The target, a quinol monooxygenase from Mycobacteriaceae, or possibly one domain of it: MGVTVVLELKIKPESVAAARDIFRRALADTRAFPGNLGTDVLVDETDEDHWLIYELWESVAHDEAYRAFRAGEGKLTEVPALLTAPPVKTRYTTSDV

The starting design, a 92-residue minibinder: GGTVTLAENKIIYNVVDKSGEELKFVLDTKKAEFSVYVIQNGKEIGPHILKSEKILLDFVDFFGIQFKSDEDLAFLKELSKIAVELKKALNQ

The site centered on the target's stretch from Lys75 to Lys89, mostly loop, with a lysine at each end and largely nonpolar residues between. The binder met Lys75 with Asp17, Ser19 and Glu21, and Lys89 with Lys54, Asp58 and Glu61's predecessor, Asp61. Its strands and first helix covered the middle, with Phe62 reaching the target's Leu7 and Leu9.

All structures and changes in binding described here were computed, not measured. Each design was compared with the working design, the best one up to that point.

## Design 1: F63H

Swapping Phe63, in the binder's first helix, for histidine was expected to reduce affinity sharply. The phenylalanine had rested against the target's Val79, Pro80 and Pro87. A smaller, more polar ring probably suited that greasy patch poorly, though the variant could not be placed reliably on the target.

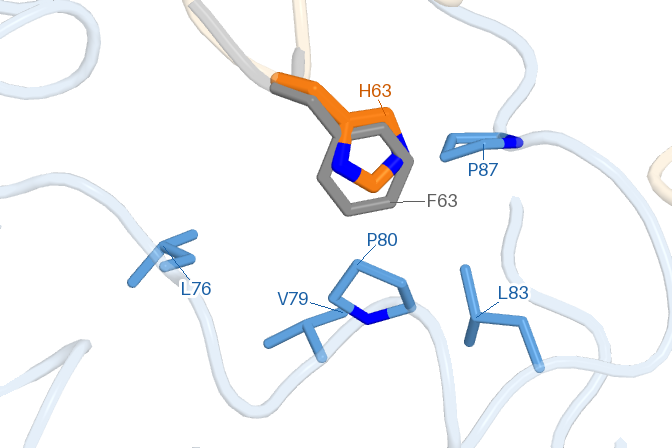
F63H laid onto the earlier design's pose near Val79, Pro80 and Pro87, with the old side chain gray, the new one orange and target residues blue. Only one of the repeated predictions is pictured each time, with dashes for its possible hydrogen bonds; the description keeps to bonds found in a majority of the models.

## Design 2: E21Y

E21Y, in the binder's third strand, brought a large drop in predicted affinity. Glu21 had formed a salt bridge with the target's Lys75. Tyrosine lay against that lysine but offered no opposite charge, a likely reason for the loss. The binder's Phe62 also came away from the target's Leu76.

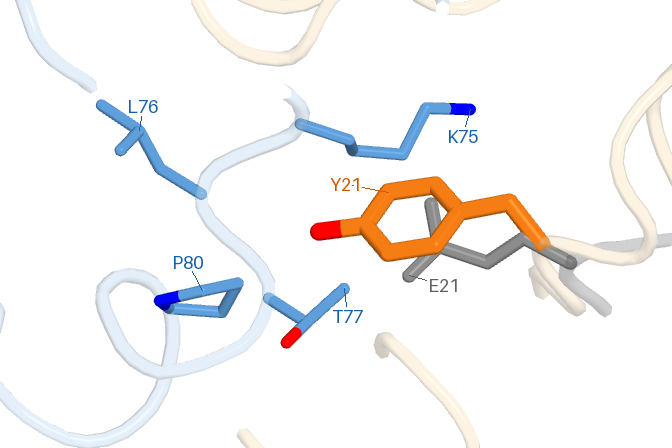
E21Y beside the target's Lys75, Leu76 and Thr77.

## Design 3: D17W

With D17W in the second strand, affinity was expected to fall steeply. The binder's Asp17 had also paired with the target's Lys75, and tryptophan replaced its small, charged side chain with a bulky, neutral one. The resulting binding mode was too uncertain to show whether charge or size mattered more.

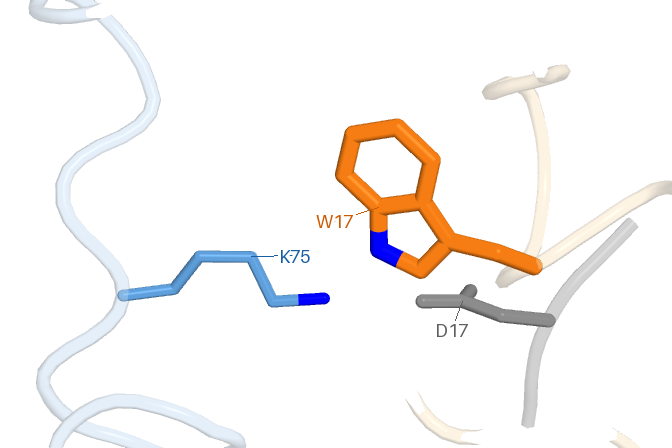
D17W and the target's Lys75.

## Design 4: E21K and Q66H

Together, E21K and Q66H were expected to reduce affinity greatly. The first put a positive charge where the binder had paired with the target's Lys75, inviting repulsion. The second changed a loop glutamine that had touched the target's Ala71. No dependable structure emerged, and the swaps' effects could not be separated.

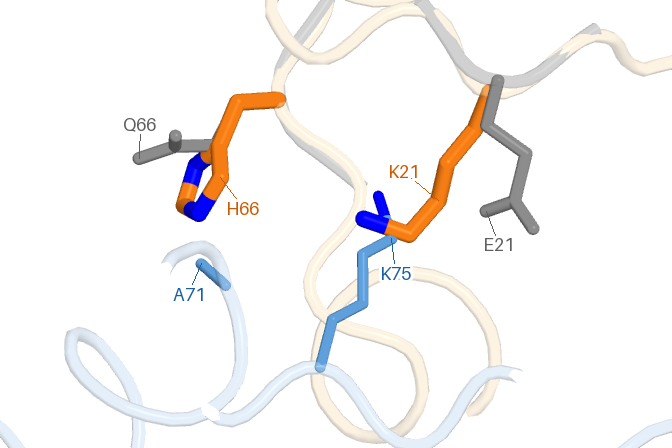
E21K and Q66H laid onto the earlier design's pose, with the target's Lys75 and Ala71.

## Design 5: F63M

Methionine at binder position 63 gave much weaker predicted binding. It kept the target's Pro80 and Pro87 but missed Val79, and neighboring Phe62 lost the target's Leu76. A new hydrogen bond from the binder's Gly64 backbone to Lys75 did not compensate. Since histidine had also fared badly, the pocket seemed to favor a side chain both broad and nonpolar.

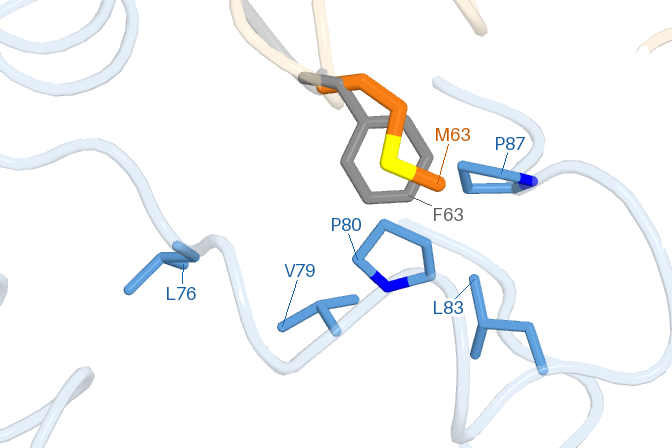
F63M among the target's Leu76, Val79, Pro80 and Pro87.

## Design 6: I45M and Q66R

A severe loss of affinity was predicted for I45M combined with Q66R. Ile45, in the binder's fifth strand, had covered the target's Pro80 and Ala81, while Gln66 had met Ala71. Both replacements were longer and more flexible, but the modelled complex was too doubtful to implicate either.

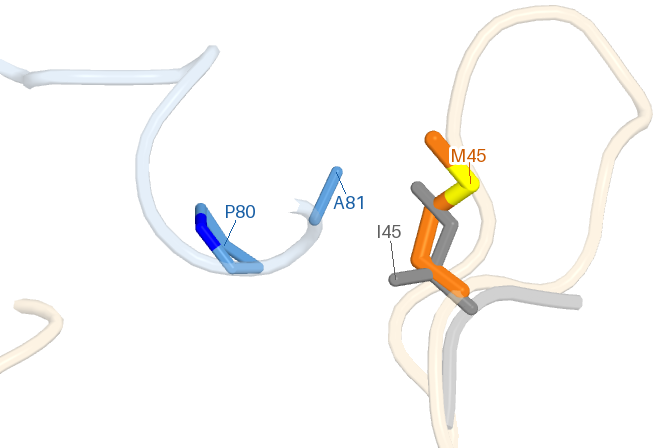
I45M near the target's Pro80 and Ala81.

## Design 7: I45M

On its own, I45M was also expected to reduce affinity heavily, so the previous loss need not have involved Arg66. Isoleucine branches close to the backbone and favors strands, which may have made it a firmer surface for the target's Pro80 and Ala81. Again, the binder's placement was unresolved.

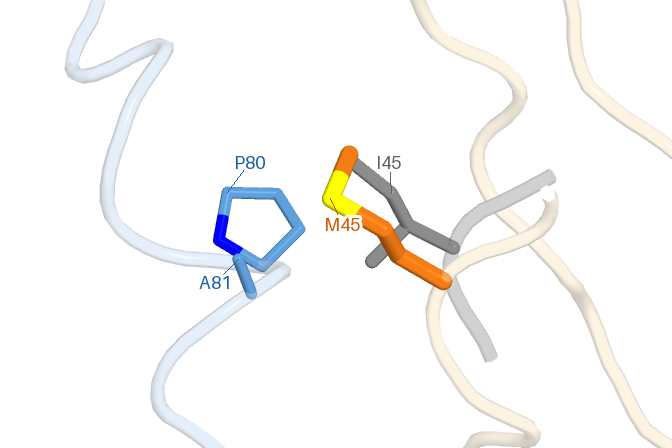
The single swap I45M, with the target's Pro80 and Ala81.

## Design 8: Q40D

Predicted affinity fell a long way with Q40D, in the binder's fourth strand. Gln40 had hydrogen-bonded to the backbone of the target's Thr77. Aspartate, shorter and unable to donate a hydrogen bond, found no lasting partner. Elsewhere, the binder's His48 picked up the target's Pro86, while Phe62 lost Leu76.

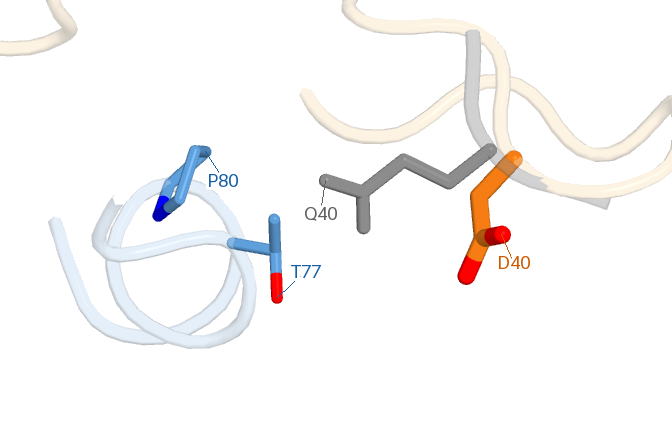
Q40D near the target's Thr77 and Pro80.

## Design 9: L50F and F63M

The pair L50F and F63M was expected to weaken binding considerably. In its binder loop, Phe50 touched the target's Pro86 just as leucine had, and the binder's His48 and Phe59 joined it there. Met63 again missed the target's Val79, and Phe62 lost Leu76. F63M had been costly alone, so all that could be said of L50F was that it offered no rescue.

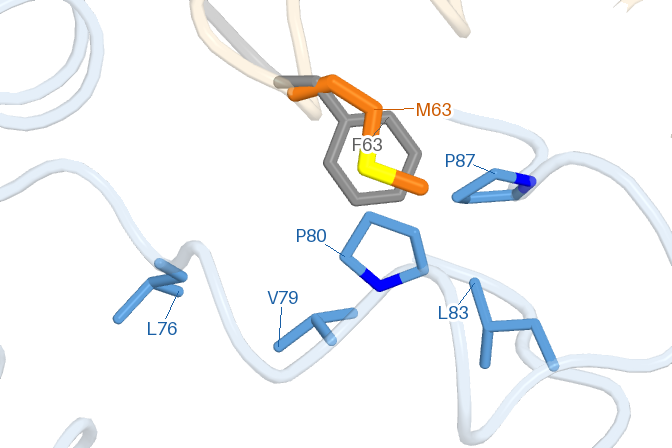
F63M in the double swap, near the target's Val79, Pro80 and Pro87.

## Design 10: E21V and Q66R

Combining E21V with Q66R cut predicted affinity deeply. Like tyrosine, valine touched the target's Lys75 without a salt bridge, while Arg66 kept the contact with Ala71. The binder gained His48 against Pro86 and a Gly64 backbone bond to Lys75, but lost Phe62 against Leu76. The missing charge at position 21 fitted the earlier results, although arginine may have contributed.

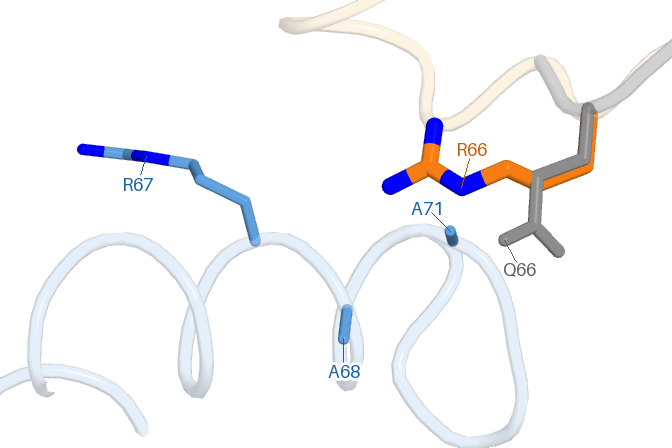
Q66R beside the target's Arg67, Ala68 and Ala71.

## Design 11: D61Y

D61Y, in the binder's first helix, was expected to reduce affinity by a wide margin. Asp61 had made a salt bridge with the target's Lys89, whereas tyrosine held no consistent contact, suggesting that this end of the site also needed an acid. Once more, the binder's His48 gained Pro86 and its Phe62 lost Leu76.

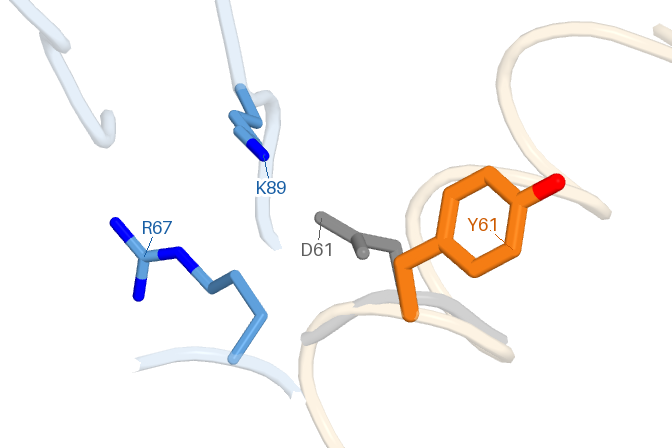
D61Y with the target's Arg67 and Lys89.

## Design 12: I45W

Tryptophan in place of the binder's Ile45 led to far lower predicted affinity. The complex could not be modelled with confidence, so the cause was unclear. With methionine also disfavored, the spot over the target's Pro80 and Ala81 appeared to need a compact, branched shape as well as hydrophobicity.

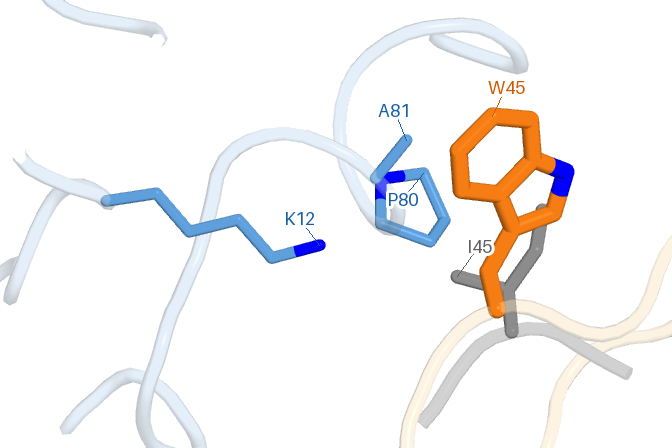
I45W near the target's Lys12, Pro80 and Ala81.

## Design 13: D61E

D61E was expected to enhance affinity. Glutamate preserved the salt bridge with the target's Lys89 and also packed against Lys89 and Arg67. Its extra methylene probably supplied useful reach without sacrificing the charge that tyrosine had lacked, and glutamate generally suits helices better than aspartate. The binder's His48 lost its hydrogen bond to the target's Pro80 backbone, but this became the working design.

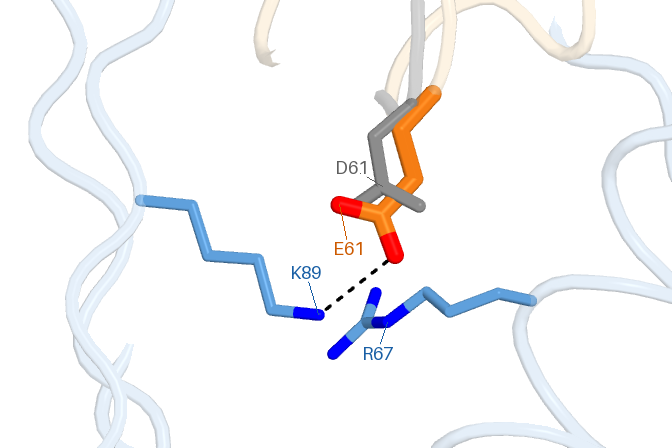
D61E with the target's Arg67 and Lys89.

## Design 14: K43E and H48F

Adding K43E and H48F was expected to enhance affinity greatly. Position 43, in the binder's fifth strand, had no persistent contact with either side chain. At loop position 48, histidine had touched the target's Leu83 and Pro86, while phenylalanine spread across Pro80, Leu83, Thr84, Ala85 and Pro86. The binder's Phe59 reached Pro86 too.

A hydrophobic ring on this mostly nonpolar surface was the likelier source of the gain, but neither swap was tested alone. Both entered the working design.

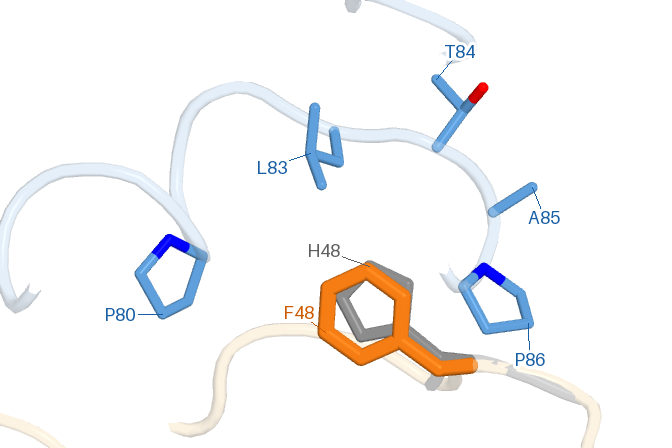
H48F with the target's Pro80, Leu83, Thr84, Ala85 and Pro86.

## Design 15: D58E

Predicted affinity declined with D58E, in the binder's first helix, and the swap was dropped. Glutamate kept aspartate's packing on the target's Lys89 and its hydrogen bond to that residue's backbone. However, the binder's Ile55, Glu61 and Phe62 lost their packing on Val88, Lys89 and Phe23, respectively. Aspartate already reached its partner here, so extra length may have nudged the helix out of position.

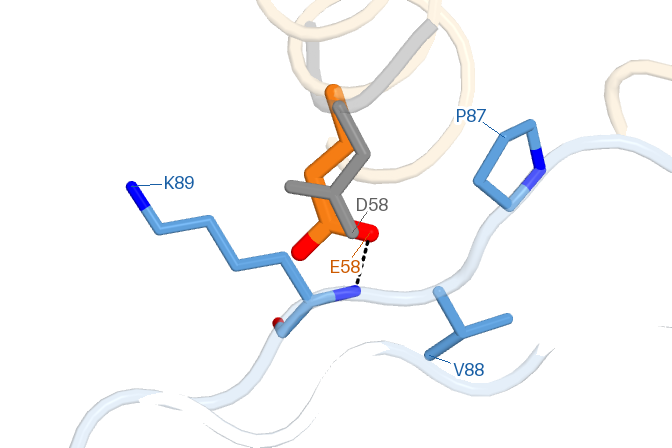
D58E beside the target's Pro87, Val88 and Lys89.

## Design 16: N41D

The swap N41D was expected to leave affinity about the same. Neither side chain engaged the target from this binder loop, so the new charge presumably had little to act on. The working design kept asparagine.

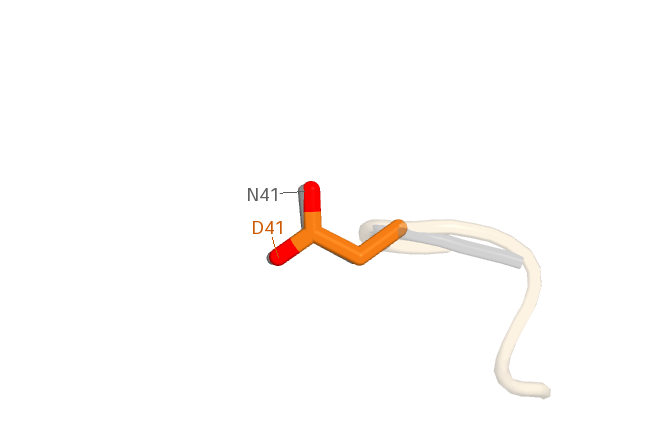
N41D, with no target residue close enough to be drawn.

## Design 17: E61D and G64Q

E61D and G64Q together were expected to reduce affinity substantially. Asp61 formed salt bridges with the target's Arg67 and Lys89 but lacked glutamate's packing. In the loop after the helix, Gln64 touched Arg67, Arg70 and Ala71, replacing glycine's backbone bond to Lys75.

Farther off, the binder's Leu50 lost Pro86, Ile55 lost Val88, and Lys54 lost its bond to the Lys89 backbone. Aspartate had already been less favorable at position 61, and a side chain at 64 may also have shifted the binder. Neither swap was kept.

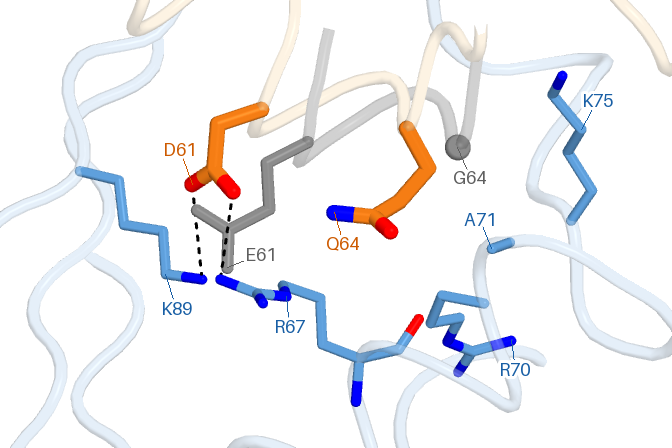
G64Q and E61D with the target's Arg67, Arg70, Ala71, Lys75 and Lys89.

## Design 18: D70E

D70E, in the binder's second helix, made little difference to predicted affinity. The swap conserved the charge at a position that stayed clear of the target, and it was not carried forward.

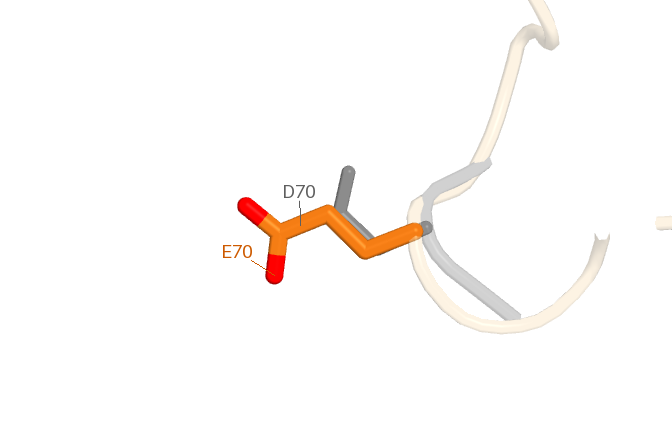
D70E, with no target residue near enough to be drawn.

## What the target wants

The best design overall was design 14, carrying K43E, H48F and D61E: GGTVTLAENKIIYNVVDKSGEELKFVLDTKKAEFSVYVIQNGEEIGPFILKSEKILLDFVEFFGIQFKSDEDLAFLKELSKIAVELKKALNQ

It was expected to bind far more strongly than the starting design, and its interface was modelled with confidence.

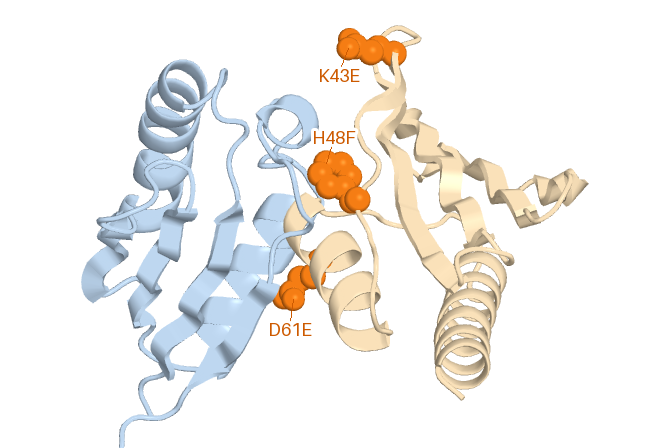
The final complex, with the target pale blue, the binder pale orange and side chains that differ from the start as orange spheres.

The predictions favored acids facing both target lysines: the binder's Asp17 and Glu21 at Lys75, and Glu61 at Lys89. Length mattered too, with glutamate preferred at position 61 and aspartate at 58. Gln40 supplied a hydrogen bond to the target's Thr77 backbone that aspartate could not replace.

Between the lysines, they favored well-fitted hydrophobic side chains: the binder's compact Ile45 on Pro80 and Ala81, Phe63 on Val79, Pro80 and Pro87, and probably Phe48 along Leu83 to Pro86. Phe62 was never swapped, but it lay in a broad nonpolar pocket, and many weaker predicted binders lost part of its packing.

The changes to avoid, by these predictions, were removing the acids at binder positions 17, 21 or 61, putting longer or bulkier residues at 45, giving up phenylalanine at 63, and possibly adding a side chain at Gly64.